User: A phenylalanine, the only one in the site, sits on a strand of my target, a plasmid stabilization protein from Bacteroidota. What makes a nanobody suit this surface?

Target: MVKRKIEWSSQSKADLSNILEFFYIRNGSKTYSNKLNSKLRKAIRLLSKHPLIGIQSDVENIRAIIEGDYAIFYQIVEGTIRIITIWDCRQNPDNLTIKK

Starting nanobody: EVQLVESGGGLVQPGGSLRLSCAASGRTISSYYLAWYRQAPGKGRELVAGISADGATLYADSVKGRFTISRDNAKNTLYLQMNSLRPEDTAVYYCAAFRLRVRLGDTITLDLTSYWGQGTLVTVSS

Backbone model:
């Protein structure tokens, strides 16, 4: 069984940080932020062994998984799962553009 | 474009079973990722189960072993078999379909299109 490394883009690191900071500030504690971080990271770890469980796109190596209110977009490359961005699904944009 | 209509919700006793259906029209959904979400009063919407176009499944921890998601592409329909129901499963259940399109260039453009049903109420109460 092939196990791929997880690599975080600059955008995805910022996305996670912003999401967790939002709930820390709103709630006045880290309790919910820590739970959310654990859930998101658990979902991402599944991709190491099960990269095809995500939503397929018209570009074969780019997919997304949904965890709670968040979409996690990722790219399957040789030996690696690259986390592209994390998006709040409750926001309802027609599309998402990632600069890089 | 794609219209989703849920059915099969209702009142059921704890320990009972229900089967939800989601009929799609407008387009075939065979290439779509399909999912069930639920929203209890006063709470956020949460994923219950998802199924990829390839048939791979994902379940929320709270429903694993009790719920089964399935799809019938010939009937353009998504199902959720709910067994061993508990009062905390009480919620409005929504069917969702997702399509992801990607444009590659100097930037990556991600277009996640979602379609949602109107919801069907499931009440688990003695």
């Amino acid at each position: 069984m092939v196990k791929r490394k997880i690599e975080w883009s600059s955008q995805s690191k910022a996305d996670l940080s912003n999401i967790l900071e939002f709930f820390y500030i709103r709630n006045g504690s880290k309790t919910y932020s820590n739970k959310l971080n654990s859930k998101l990271r658990k979902a991402i770890r599944l991709l190491s062994k099960h990269p095809l469980i995500g939503i397929q796109s018209d570009v074969e190596n780019i997919r997304a998984i949904i965890e709670g209110d968040y979409a996690i977009f990722y790219q399957i490359v040789e030996g690696t799962i690259r986390i592209i961005t994390i998006w709040d699904c409750r926001q309802n944009p027609d599309n998402l553009t990632i600069k890089k | 474009e794609v219209q989703l209509v849920e059915s099969g919700g209702g009142l059921v006793q704890p320990g009972g079973s229900l089967r939800l259906s989601c009929a799609a029209s407008g387009r075939t959904i065979s290439s779509y990722y399909l999912a069930w979400y639920r929203q209890a009063p006063g709470k956020g919407r949460e994923l219950v189960a998802g199924i990829s176009a390839d048939g791979a499944t994902l379940y929320a921890d709270s429903v694993k072993g009790r719920f089964t998601i399935s799809r019938d592409n010939a009937k353009n329909t998504l199902y959720l078999q709910m067994n061993s129901l508990r009062p905390e499963d009480t919620a409005v259940y929504y069917c969702a379909a997702f399509r992801l399109r990607v444009r590659l260039g100097d930037t990556i453009t991600l277009d996640l299109t979602s379609y949602w049903g109107q919801g069907t109420l499931v009440t688990v109460s003695s």

Expert: Every effect I describe rests on how a structure prediction rates the interface, so structures and outcomes alike are computed, not measured. Numbering runs sequentially along each chain and follows no antibody scheme. Each variant is compared with the parent sequence, meaning the best design so far.

User: What does D to I at position 54, in CDR2, do?

Expert: The binder's D54 forms a salt bridge with the target's R63. Predicted affinity falls with this swap, so the parent sequence stays. Isoleucine finds no steady partner, and the binder's L110 stops packing against target L96. Losing the charge pair is the likely cost.

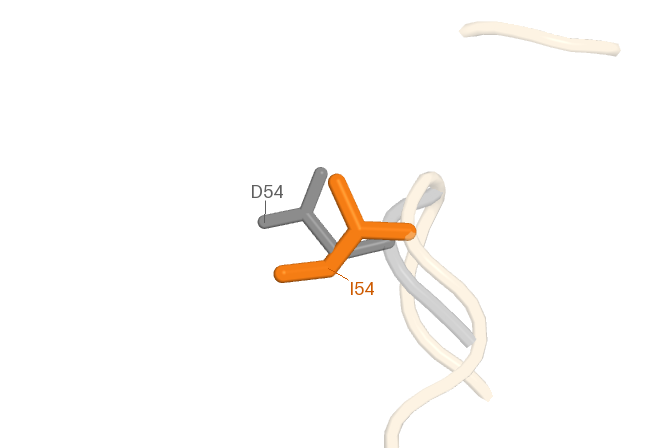
D to I at position 54, with the old side chain in gray overlaid on the new in orange; target residues, otherwise blue, are too distant to be drawn. Each close-up shows one of several predicted models, with close polar atoms joined by dashes; some don't hold up in repeat predictions, and the text doesn't count them.

User: And R to Y at position 101, in CDR3?

Expert: R101 rests against the target's D58. Predicted affinity holds level, and arginine stays. Tyrosine leans on D58 too, which suggests that this contact does not depend on a positive charge.

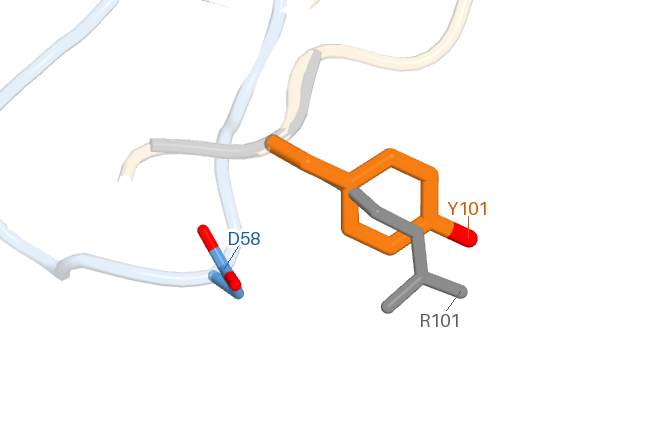
R to Y at position 101, with target D58.

User: What about D to E at position 54?

Expert: This again replaces the aspartate paired with target R63. Predicted affinity rises, and E54 enters the parent sequence. Glutamate keeps the salt bridge, and its extra methylene may let the charges meet at a better angle. Together with the isoleucine variant, this points to a need for both charge and reach.

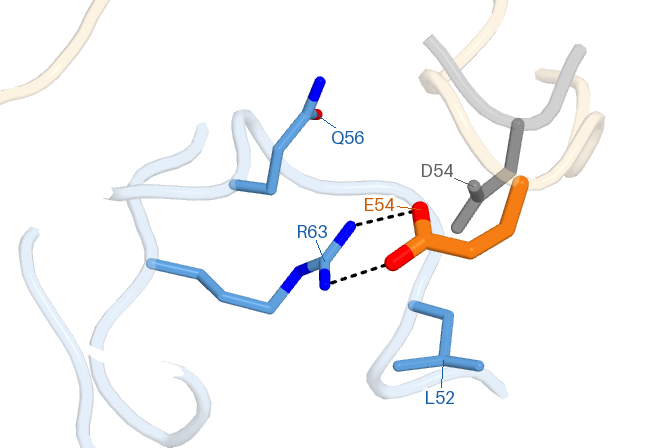
D to E at position 54, with target L52, Q56 and R63.

User: How does S to T at position 31, in CDR1, fare?

Expert: The backbone of S31 hydrogen-bonds to the target's Q56. There is no real change in predicted affinity, so serine remains. Threonine makes the same bond, as one might expect of a main-chain contact.

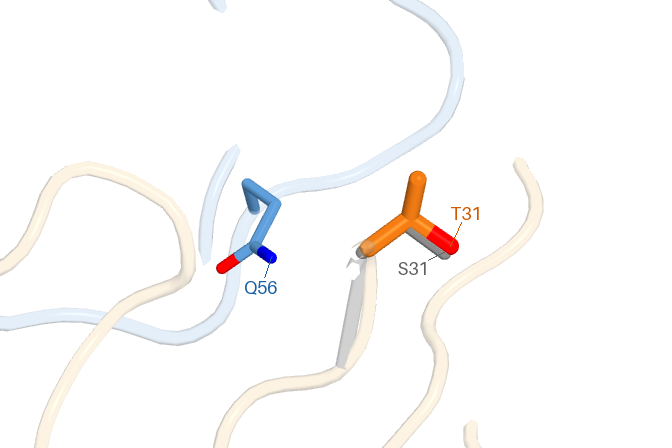
S to T at position 31, with target Q56.

User: What happens with L to F at position 110?

Expert: L110, in CDR3, lies against the target's F73 and I98. The swap raises predicted affinity and is carried forward. F110 touches target F73, I84 and T85, although the binder's G105 and I108 lose contact with target K100. The larger ring probably covers this mostly hydrophobic strand surface more fully.

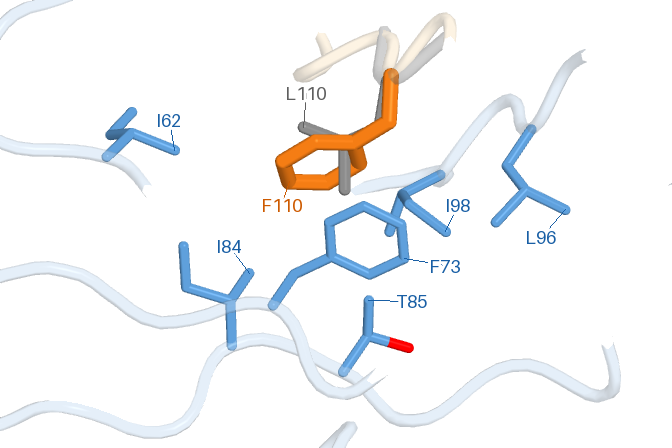
L to F at position 110, with target I62, F73, I84, T85, L96 and I98.

User: What does S to T at position 31 do in this background?

Expert: Here S31 has no steady contact with the target. Predicted affinity is again about the same, and the swap is left out. Threonine finds no partner either, so its added methyl seems to have nothing to grip.

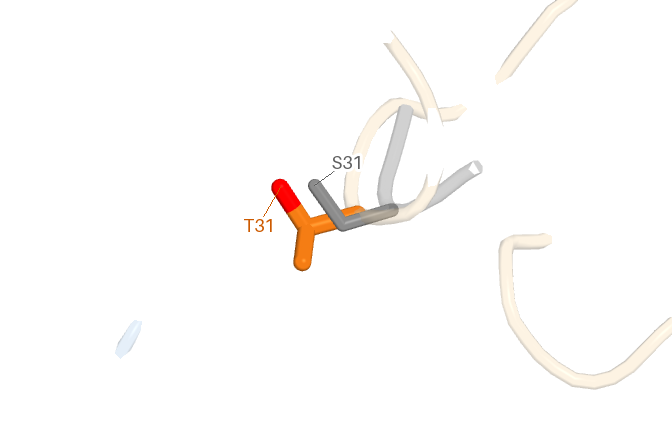
S to T at position 31, with no target residue near enough to draw.

User: How about L to R at position 112?

Expert: In the parent sequence, this CDR3 leucine packs against the target's I55. Predicted affinity falls, so leucine is retained. Arginine hydrogen-bonds to the backbone of target P93, and its main chain pairs with that of D94. Contacts also appear elsewhere, with target L52, T97 and K100, but apparently they do not repay the lost hydrophobic packing.

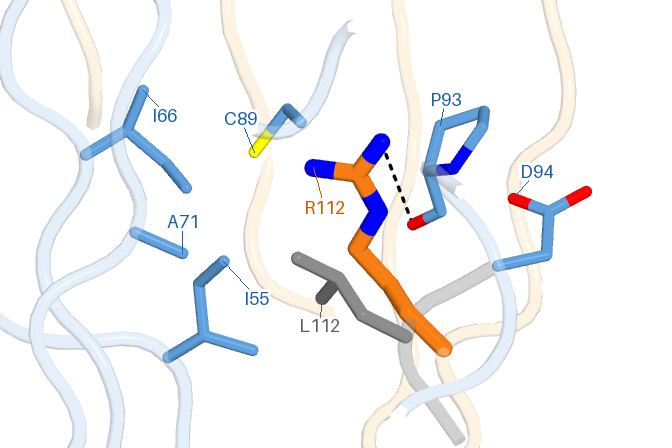
L to R at position 112, with target I55, I66, A71, C89, P93 and D94.

User: And L to K at position 112?

Expert: The starting point is the same leucine on target I55. This variant also lowers predicted affinity and is dropped. Lysine makes only a backbone bond with target D94, while the binder's T107 and T109 pick up contacts along target T97 and I98. Both charged replacements give up I55, so the position probably prefers a nonpolar side chain.

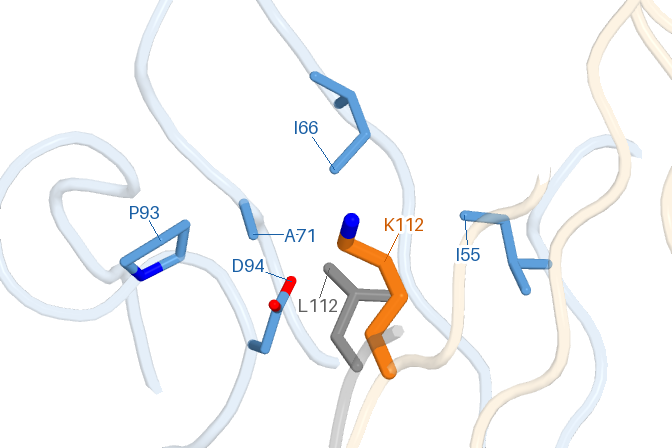
L to K at position 112, with target I55, I66, A71, P93 and D94.

User: What comes of A to I at position 56?

Expert: A56, in CDR2, sits against the target's L52 and I53. Predicted affinity hardly moves, and alanine stays. Isoleucine touches the same pair. The binder's L112 and S114 gain contacts while its S52 loses a hydrogen bond, changes that may offset each other.

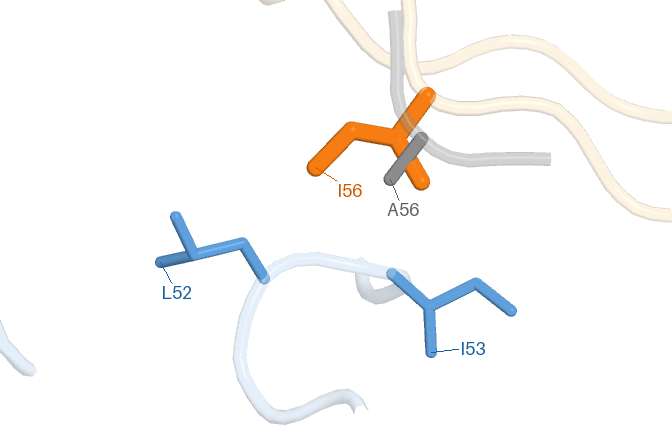
A to I at position 56, with target L52 and I53.

User: What about L to R at position 58?

Expert: L58, also in CDR2, contacts the target's I53. With arginine, predicted affinity rises, and this variant becomes the parent sequence. R58 forms a salt bridge with target E67 and a hydrogen bond to the backbone of I66, while the binder's S31 and A53 engage target Q56. Unlike at position 112, arginine finds an acidic partner here, which plausibly explains the gain.

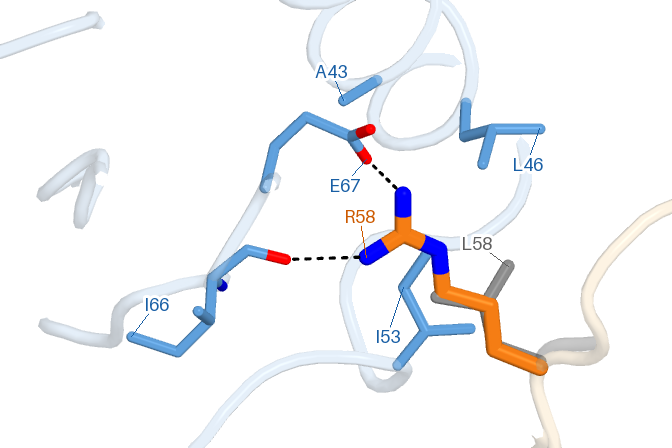
L to R at position 58, with target A43, L46, I53, I66 and E67.

User: How does T to I at position 109 turn out?

Expert: T109, in CDR3, only grazes the target's L96 and T97. The swap leaves predicted affinity about level and is not kept. Isoleucine just brushes target T97 and I98, probably too lightly for its hydrophobicity to count, and the binder's S31 and A53 let go of target Q56.

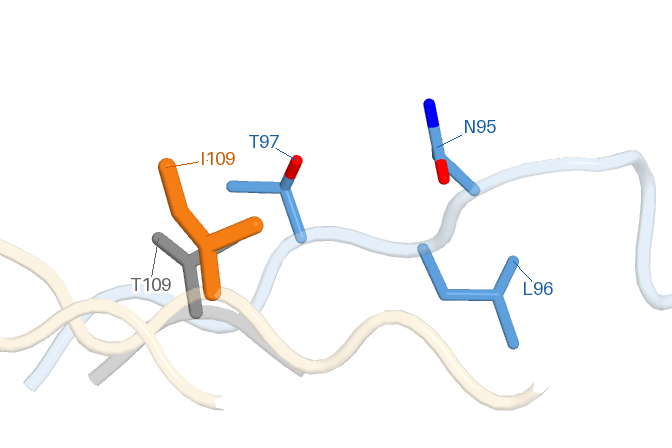
T to I at position 109, with target N95, L96 and T97.

User: And V to L at position 102?

Expert: V102, in CDR3, nestles among the target's S57, V59 and I62, with its backbone bonded to D58. Predicted affinity falls, so valine stays. Leucine keeps all of these but S57. Elsewhere, the binder's L104 leaves target V59, its A53 leaves Q56, and its I108 loses a backbone bond with I98. The longer side chain may fit poorly and displace the loop.

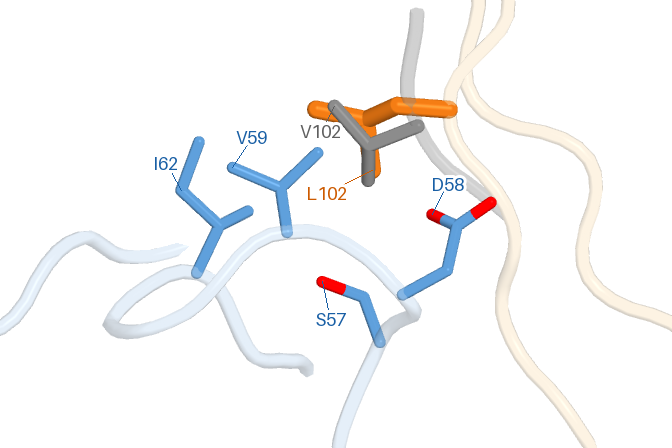
V to L at position 102, with target S57, D58, V59 and I62.

User: What does Y to W at position 33 do?

Expert: Y33, in CDR1, covers the target's G54 and I55. Predicted affinity is essentially unchanged, and tyrosine remains. Tryptophan keeps I55 and hydrogen-bonds to the backbone of target I53, but the binder's S31 and A53 lose target Q56, perhaps an even trade.

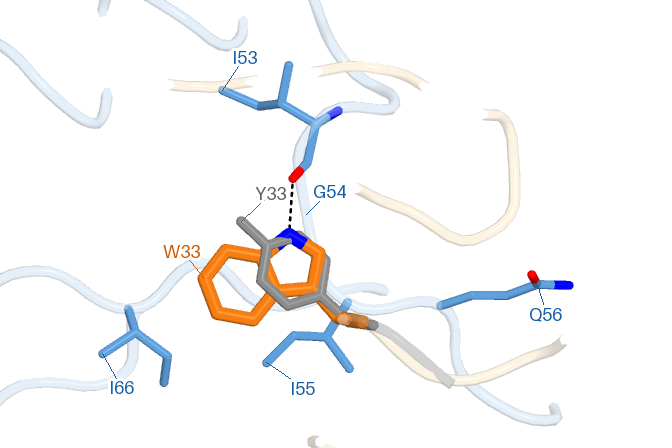
Y to W at position 33, with target I53, G54, I55, Q56 and I66.

User: What about T to G at position 107?

Expert: T107, in CDR3, lies against the target's T97 and K99. Removing its side chain makes little difference to predicted affinity, and the parent sequence stands. Glycine only skims target I98 and K100, and the binder's I108 comes off K100, so this packing seems to contribute little.

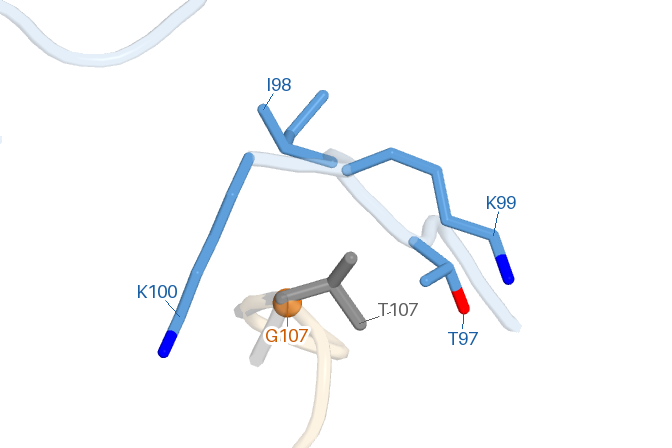
T to G at position 107, with target T97, I98, K99 and K100.

User: How does R to K at position 101 compare?

Expert: R101 still leans on the target's D58. Predicted affinity stays where it is, so arginine is retained. Lysine makes the same contact, while the binder's R58 gains target L46 and its S31 loses Q56. With tyrosine also neutral, this position looks tolerant.

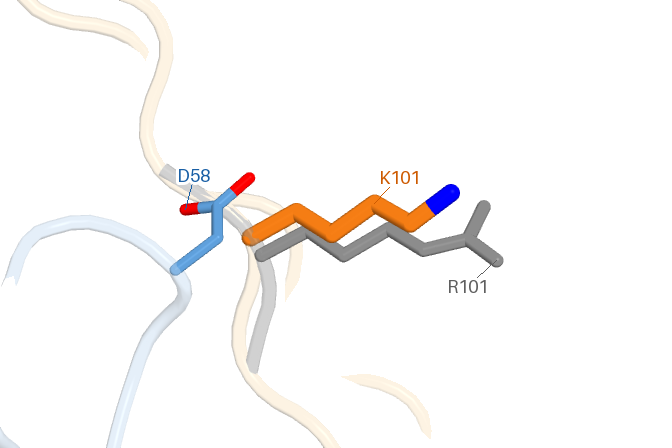
R to K at position 101, with target D58.

User: And T to M at position 109?

Expert: The threonine has only glancing contact with target L96 and T97. Predicted affinity neither rises nor falls appreciably, and the swap is set aside. Methionine has no steady partner, which suggests, as isoleucine does, that this side chain lies at the margin of the interface.

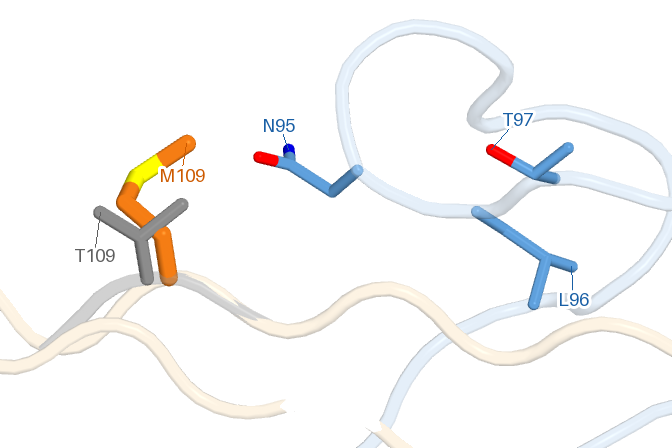
T to M at position 109, with target N95, L96 and T97.

User: Which design comes out best overall?

Expert: It combines D to E at position 54, L to R at position 58 and L to F at position 110. Its predicted affinity is far above that of the start, and its interface is modelled with confidence.

Final nanobody: EVQLVESGGGLVQPGGSLRLSCAASGRTISSYYLAWYRQAPGKGRELVAGISAEGATRYADSVKGRFTISRDNAKNTLYLQMNSLRPEDTAVYYCAAFRLRVRLGDTITFDLTSYWGQGTLVTVSS

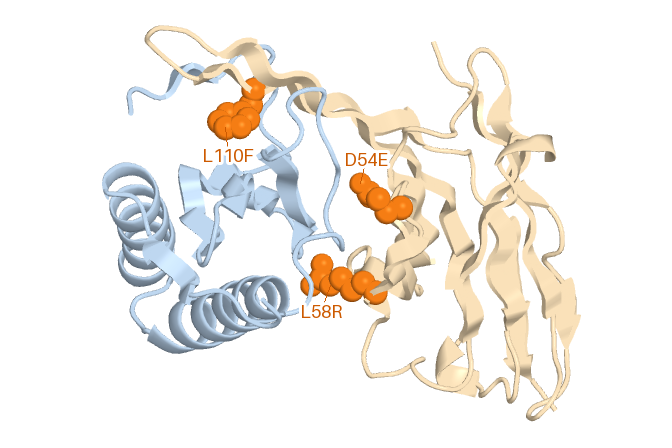
The whole final complex, with the target in pale blue, the binder in pale orange and the side chains that differ from the start as orange spheres.

User: So what does this target want from a binder?

Expert: The predictions favor matched charges in CDR2: glutamate at binder position 54 for target R63, and arginine at 58 for E67. In CDR3 they favor hydrophobic side chains of suitable size: phenylalanine at 110 against target F73 and I84, compact valine at 102 beside V59 and I62, and leucine at 112 on I55. In the model, backbone bonds from binder positions 100, 102, 108 and 110 fasten this loop to target D58, I98 and L96. Framework D61 also pairs with target K42, though no variant tests it.

The swaps tried at binder positions 31, 33, 56, 101, 107 and 109 make little predicted difference. The predictions argue against trading the acid at 54 for a hydrophobic residue, lengthening the side chain at 102, or placing a positive charge at 112.